A nanobody against a peptidase C39-like protein from Mycolicibacterium iranicum

The surface this nanobody covered was a patchwork of helix ends, loops and short strands, with acidic and basic side chains side by side. It belonged to a peptidase C39-like domain-containing protein from Mycolicibacterium iranicum. Every structure and effect described here came from computation, and none was confirmed by experiment.

The target sequence was: MDSVLLAVATTIGRLRGEVPREARIVYEAMNSPSVSKPGRKMYRGLRTDDTVSMDDARVLLQQHGIGWVATTYDTGEQALRALNDALADDSKVAIVPVDGGHAVVAAVDSRAHTVRFDDSYPAAAVRGPRPREVSLDDFVSSWGIARFGLVIAELAAELAAERAGEPASPPKPWTMVSPRRESTRGVIK

The starting nanobody was: QVQLVESGGGLVRTGGSLRLSCAASGSLSSNYAFKWYRQAPGLQREWIATIYSDGYTRYASSVEGRFTGSRENEETVYLYLNNLEPEDTAVYYCEVKNYRTRESYWGQGTQVTVSS

The predicted pose of the binder on its target:
């Protein structure tokens, strides 16, 4: 599976709780008109050297109720700060350029000084070697060549609420919550 | 509906380990995740781990490499806390999020205290 299409599938899994079957997401891409490649579909299929563009990936995610914001940064420090902020928010998925493609970032390990990419689709669906973990310095160096591009994906409803000034969920006074309610609130303090 | 009980907290020395558990009572539908959070006194709640229904697990960078989440069964998950530091002192909370209904259920928390 193309690295961009894998990133789409992983993002759907992280934000909608279930990774789409390979056959399903490949079928969607093969039967959707490309917005970046005039007169053809987004993807020619498995066992080809074809790639899915990021513009087409955005359309696929929108079809699954997922929006995104794409940003570039002037420095690795700014970009890494934005990446770490996104990773601290479990409602967001960070996608970065890597190895001539794109990947979901799973974690930055500040103790080991490494970055791990999320390749949570069954390993048998991804052919060839992929970096699972790289040094942070090597990652930032490569990332700078791509102008520190960062895509942050989230559910479209959450993105719309943020733009309207509404909180993604109301503040929860944990001490006021009974576990017998429809929405459970915990104790905070 | 769903009630959650965290357990396994306690007092440990720096460098020590604990195993937290989160047990759901009631029926879980498909398409959910267990999530762990912590809140130290005077600080905001911090997300630390998510355990998806297929067993895939993510971690916040502050605990990556030290904490391990695992799924025991459909209703129970563990969080293994290793190489604990005083900064890990907090109340640890479990949430179950249903991605189909967007409902969330929370436990009451379990205290973890790390002494030097």
């Amino acid at each position: 599976m193309d690295s961009v299409l894998l990133a789409v599938a992983t993002t759907i899994g992280r934000l909608r709780g279930e990774v789409p079957r390979e056959a399903r997401i490949v079928y969607e891409a093969m039967n959707s008109p490309s917005v970046s490649k005039p007169g053809r579909k987004m993807y020619r299929g498995l066992r080809t050297d074809d790639t899915v563009s990021m513009d087409d990936a955005r359309v696929l995610l929108q079809q699954h109720g997922i929006g995104w914001v794409a940003t570039t940064y002037d420095t690795g420090e700014q970009a890494l700060r934005a990446l770490n902020d996104a990773l601290a928010d479990d409602s967001k998925v960070a996608i970065v350029p890597v190895d001539g493609g794109h990947a979901v970032v799973a974690a930055v390990d500040s103790r080991a000084h490494t970055v791990r990419f999320d390749d949570s689709y069954p390993a048998a669906a991804v052919r060839g070697p992929r970096p699972r973990e790289v040094s942070l310095d090597d990652f930032v160096s490569s990332w700078g060549i791509a102008r520190f591009g960062l895509v942050i994906a989230e559910l479209a409803a959450e993105l719309a609420a943020e733009r309207a000034g509404e909180p993604a969920s109301p503040p929860k006074p944990w001490t006021m919550v009974s576990p017998r309610r429809e929405s459970t609130r915990g104790v905070i303090k | 509906q769903v009630q959650l009980v965290e357990s396994g907290g306690g007092l440990v020395r720096t460098g020590g380990s604990l195993r937290l558990s989160c047990a759901a009572s009631g029926s879980l539908s498909s398409n959910y995740a267990f999530k762990w959070y912590r809140q130290a006194p005077g600080l905001q709640r911090e997300w630390i781990a998510t355990i998806y229904s297929d067993g895939y697990t993510r971690y916040a960078s502050s605990v990556e490499g030290r904490f391990t989440g695992s799924r025991e069964n459909e209703e129970t998950v563990y969080l293994y806390l290793n190489n604990l530091e005083p900064e890990d002192t907090a109340v640890y909370y479990c949430e179950v999020k249903n991605y189909r209904t967007r409902e969330s259920y929370w436990g009451q928390g379990t205290q973890v205290t790390v002494s030097s």

Numbering ran sequentially along each chain, with no antibody scheme. On the target, the site took in a helix end and loop from Gly13 to Gly17, another from Ala88 to Lys92, and strands and loops between Ala106 and Ser120. Each round was compared with the parent sequence, the best design up to that point.

The first round made Arg102Gly in CDR3, which was predicted to be neutral. The arginine had only grazed the target's Leu155 and Glu158, and the glycine made no lasting contact. Although the pose shifted, this long side chain seemed to contribute little. The parent sequence stayed as it was.

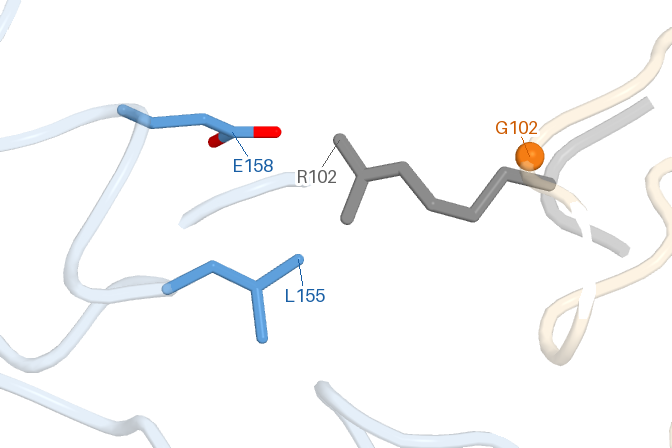
Arg102Gly beside target Leu155 and Glu158, with the old side chain in gray, the new one in orange and the target's residues in blue. Throughout, dashed lines are the polar contacts of just the one model drawn; the text follows the consensus of the predictions, so the two can differ.

With Asn31Asp in CDR1, predicted affinity decreased sharply. The asparagine had hydrogen-bonded to the backbone of target Arg16 and rested against Gly17, whereas the variant could not be placed with confidence. Aspartate is nearly the same shape, but it carries a negative charge and lacks the amide's hydrogen-bond donor. Either difference might have mattered against this stretch of backbone.

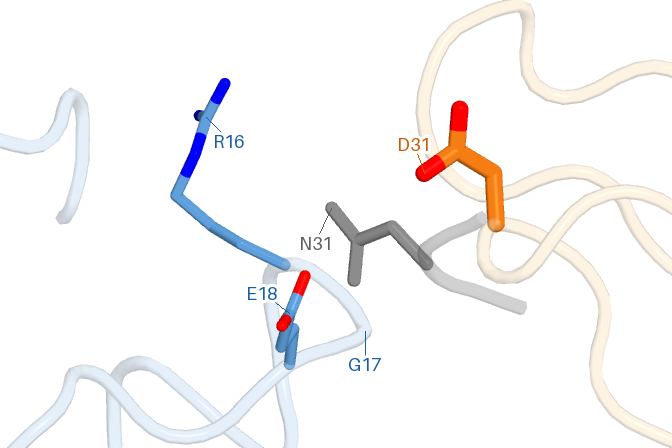
Asn31Asp near target Arg16, Gly17 and Glu18.

Lys35His, also in CDR1, was predicted to destabilize the complex severely. The lysine had formed a salt bridge with target Asp90, and with histidine no reliable binding geometry emerged. Histidine is shorter and mostly uncharged at neutral pH, so it probably offered the aspartate neither the reach nor the charge.

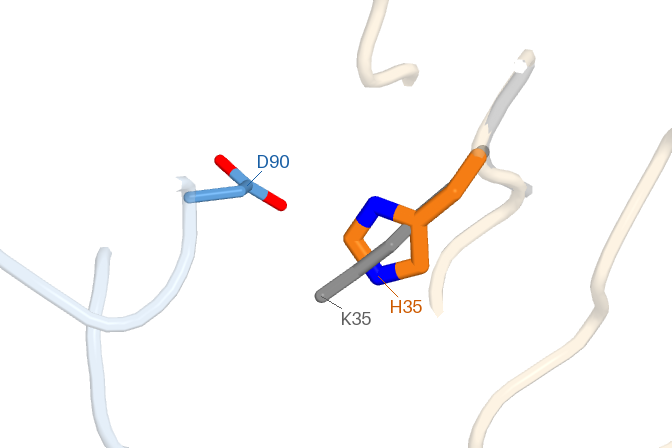
Lys35His by target Asp90, with the variant laid onto the earlier design's pose.

The next round paired Asp54Asn in CDR2 with Tyr99Arg in CDR3, and was predicted to be strongly deleterious. Asp54 had no persistent contact, while Tyr99 had lain against the target's Leu15, Arg16 and Gly17. The variant's placement was uncertain. Trading an aromatic ring for a positive charge beside Arg16 was the likelier cause, though the pair did not separate the two effects.

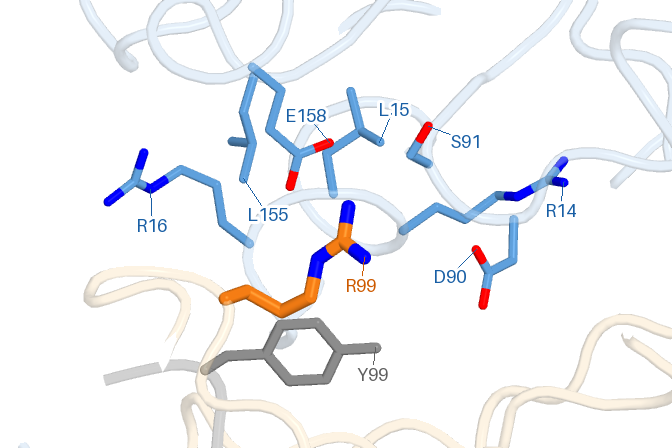
Tyr99Arg with target residues including Arg14, Leu15, Arg16 and Asp90.

Tyr99Trp came next, and predicted affinity again decreased greatly. Tryptophan kept an aromatic face for the target's Leu15 to Gly17 segment, yet no dependable pose was found. Being aromatic was evidently not enough, and the segment may have suited tyrosine's particular size and shape.

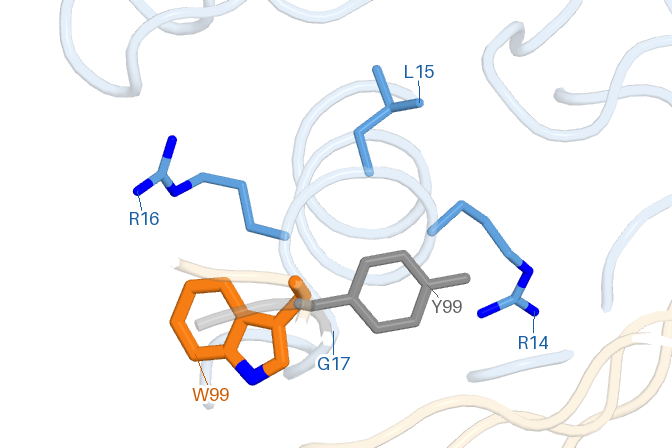
Tyr99Trp beside target Arg14, Leu15, Arg16 and Gly17.

Lys35Asn together with Tyr105Phe was predicted to destabilize the complex heavily. Tyr105 had no regular partner on the target, but Lys35 had supplied the salt bridge to Asp90, and the variant had no well-defined position. The blame could not be divided with certainty, although a short, neutral residue at 35 had now twice accompanied a large predicted loss.

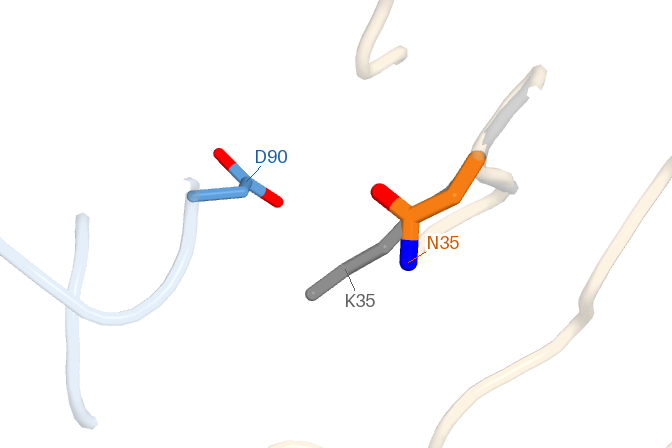
Lys35Asn by target Asp90, with the variant overlaid on the earlier design's pose.

Round seven combined Arg100Glu with Arg102Gly in CDR3, and predicted affinity increased greatly. Position 100 made no sustained contact before or after, and position 102 gave up its glancing touch on target Leu155 and Glu158. The pose shifted, but these contacts did not explain the gain. Since Arg102Gly alone had been neutral, the result pointed to Arg100Glu, either by itself or in concert with the glycine. A less positive loop might have sat more comfortably near the target's arginines, or adopted a different shape. Both substitutions entered the parent sequence.

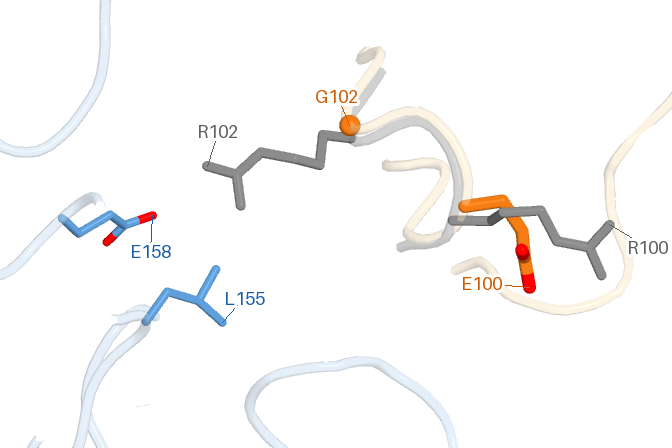
Arg100Glu and Arg102Gly, with target Leu155 and Glu158.

In CDR2, Tyr52Pro with Tyr56His was predicted to be highly deleterious. Tyr52 had hydrogen-bonded to the backbone of target Arg14 and leaned on Arg14 and Gly17. Tyr56 had also lain against Arg14 while hydrogen-bonding to Asp118. The variant found no convincing pose. Proline removes the ring and hydroxyl and constrains the backbone, while histidine has a shorter reach, so either could have undone the hold around Arg14.

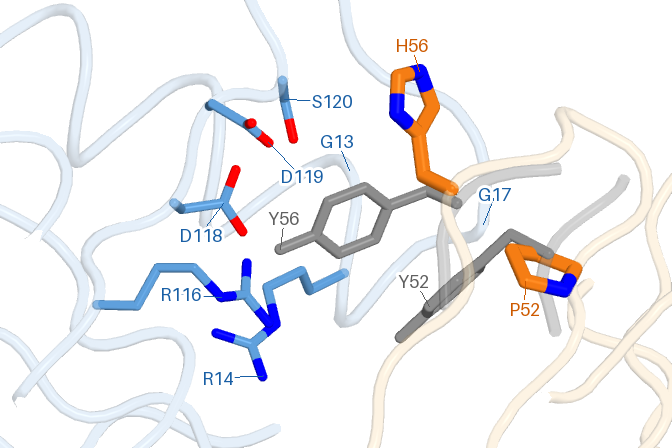
Tyr52Pro and Tyr56His among target residues including Arg14, Gly17 and Asp118.

For Tyr56Phe plus Arg58Lys, there was a large decrease in predicted affinity. The phenylalanine still touched target Arg14 and Asp118, and also met Ala106 and Ser120, but without a hydroxyl it lost the hydrogen bond to Asp118. Arg58 had rested on Arg14 and hydrogen-bonded to the backbones of Asp90 and Lys92. Lysine kept the Lys92 bond and formed a salt bridge with Asp90, but no longer packed against Arg14. In the shifted pose, the binder's Asp54 also gained a salt bridge to Arg14. The new charge pairs apparently did not make up for what these two conservative substitutions removed.

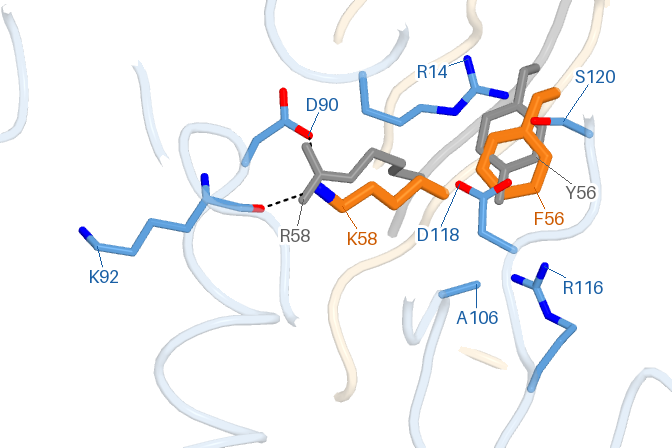
Tyr56Phe and Arg58Lys with target residues including Arg14, Asp90, Lys92 and Asp118.

Tyr52Ile, tried with Arg58Lys, was predicted to destabilize the complex greatly, and left its geometry unresolved. Isoleucine could not reproduce the tyrosine's hydrogen bond to the backbone of target Arg14. Lysine lacked the flat guanidinium group that lets arginine stack and donate hydrogen bonds in several directions. Both original residues had contacted Arg14, and neither substitution could be singled out.

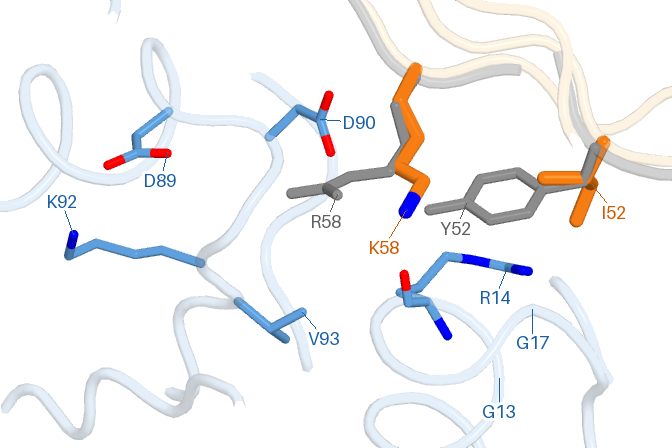
Tyr52Ile and Arg58Lys near target Arg14, Gly17, Asp90 and Lys92, with the variant set onto the earlier design's pose.

Tyr56Asp on its own was predicted to be strongly deleterious. The aspartate formed a salt bridge with target Arg14, but the ring's packing and the hydrogen bond to Asp118 were gone. As the pose moved, the binder's Arg58 lost its bond to the Asp90 backbone and sat close to the like charge of Arg14. The binder's Glu85 also lost a salt bridge with target Arg111. An opposite charge looked like a natural partner for Arg14, yet the tyrosine seemed to do more by engaging Arg14 and Asp118 at once.

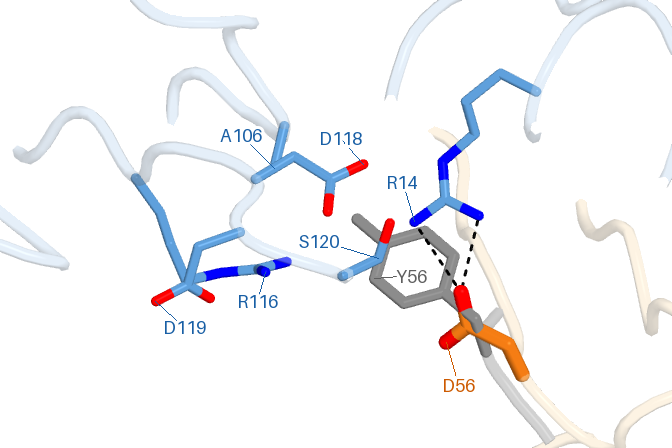
Tyr56Asp with target residues including Arg14, Arg116 and Asp118.

When Thr50Tyr and Tyr59Phe were made together in CDR2, predicted affinity decreased steeply. In the parent sequence, Thr50 only brushed target Asp90, and Tyr59 lightly touched Leu87, Ala106 and Arg116. The variant could not be positioned reliably. Such light contacts explained little, though a large ring at 50 might have crowded Asp90.

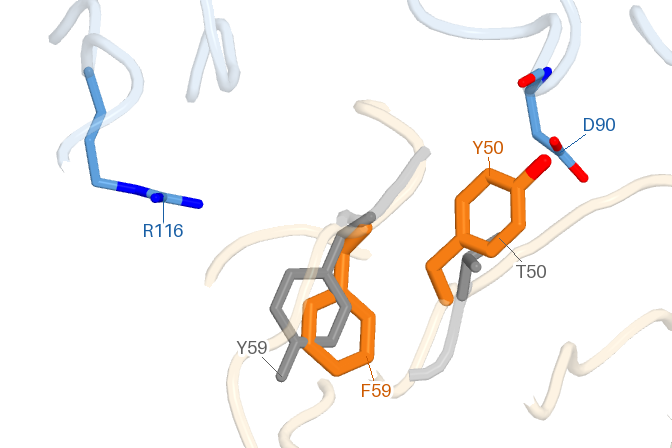
Thr50Tyr and Tyr59Phe near target Asp90 and Arg116, with the variant superimposed on the earlier design's pose.

Thr57Ile, in the same loop, was predicted to be beneficial. Neither threonine nor isoleucine held a contact with the target, but the pose shifted and the binder's neighboring Arg58 gained packing against target Asp90. The effect was therefore probably indirect. Isoleucine keeps threonine's branching while replacing its hydroxyl with hydrocarbon, which may have helped settle the segment carrying Tyr56 and Arg58. It was carried into the parent sequence.

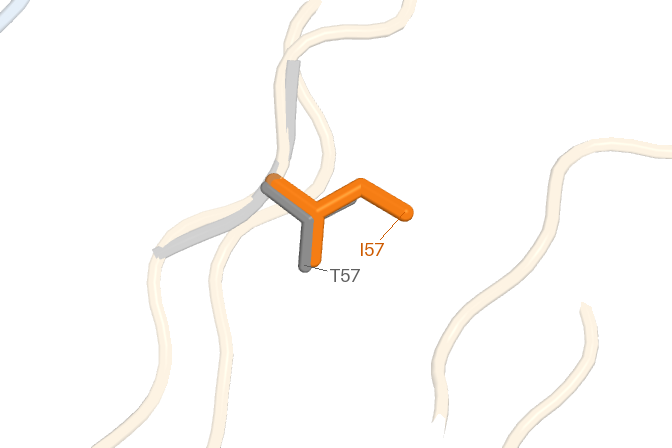
Thr57Ile, with no target residue close enough to be drawn.

Gly55Asn with Tyr56Trp was predicted to destabilize the complex substantially. Position 55 stayed clear of the target. In a shifted pose, the tryptophan lay against target Arg14 and Pro122, and the packing and hydrogen bond to Asp118 disappeared. Replacing glycine might also have strained the turn, but the result echoed the phenylalanine and aspartate variants, which had likewise lost the Asp118 bond.

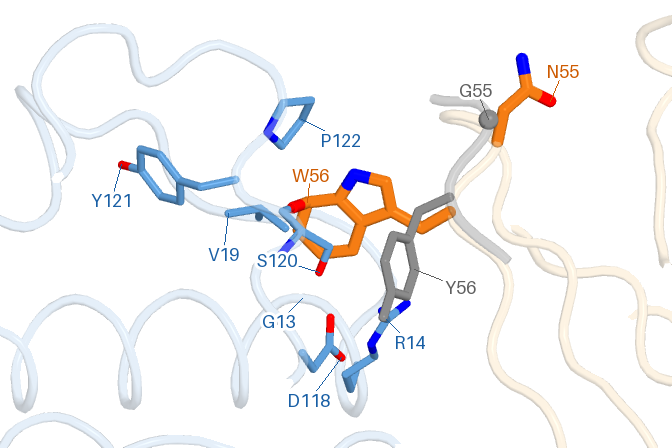
Gly55Asn and Tyr56Trp with target residues including Arg14, Asp118 and Pro122.

Thr50Tyr was then made alone, and was predicted to be severely deleterious. In the current parent sequence, the threonine hydrogen-bonded to target Asp90, while the tyrosine variant gave no trustworthy pose. This substitution was thus sufficient for a large predicted loss without Tyr59Phe. Both residues carry a hydroxyl, so the likely problem was bulk, in a space where the binder's Lys35, Trp47 and Arg58 also converged on Asp90.

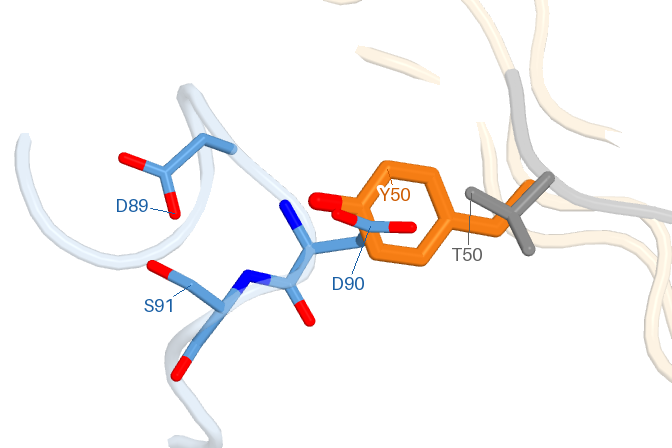
Thr50Tyr near target Asp89, Asp90 and Ser91, with the variant placed onto the earlier design's pose.

With Tyr52Phe and Tyr99Asp, predicted affinity decreased drastically, and the binding mode became uncertain. Phenylalanine lacked the hydroxyl for bonding to the backbone of target Arg14. Aspartate removed the ring that had covered Leu15, Arg16 and Gly17. Their shares could not be separated, but no variant that replaced either tyrosine had held a reliable pose.

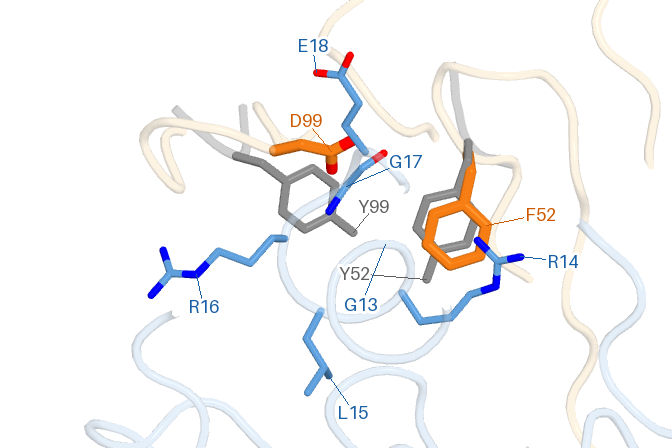
Tyr52Phe and Tyr99Asp along the target segment from Gly13 to Glu18.

The best design overall carried Thr57Ile, Arg100Glu and Arg102Gly. Its predicted affinity had increased greatly over the start, and its interface was modelled with confidence.

Its sequence was: QVQLVESGGGLVRTGGSLRLSCAASGSLSSNYAFKWYRQAPGLQREWIATIYSDGYIRYASSVEGRFTGSRENEETVYLYLNNLEPEDTAVYYCEVKNYETGESYWGQGTQVTVSS

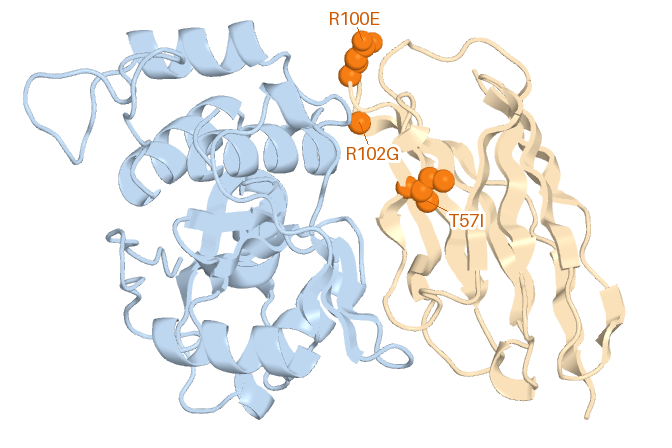
The whole final complex, with the target in pale blue, the binder in pale orange and the side chains that differ from the start as orange spheres.

What the predictions favored on this target was a close fit at two neighboring places. Along the target's Arg14 to Gly17, they favored a neutral amide at binder position 31 and tyrosines at 52 and 99, with Tyr56 spanning Arg14 and Asp118. Around the target's Asp90, they favored a long positive side chain at 35, a small hydroxyl-bearing one at 50, and an arginine at 58 that also reached Arg14. The evidence for 52 and 58 came only from paired substitutions. The binder's framework added untested contacts, with Trp47 on Ala88 to Asp90, Ser61 bonded to the Val108 backbone, Glu64 paired with Arg116, and Arg66 against Arg111.

The predictions argued against an acid at 31 or 56, a short neutral residue at 35, bulk at 50, and exchanging the contacting tyrosines, even for other aromatics or for a new salt bridge. The predicted gains came from positions with little or no direct contact, through isoleucine at 57 and a less positive CDR3, while the side chains holding Arg14 and Asp90 were kept.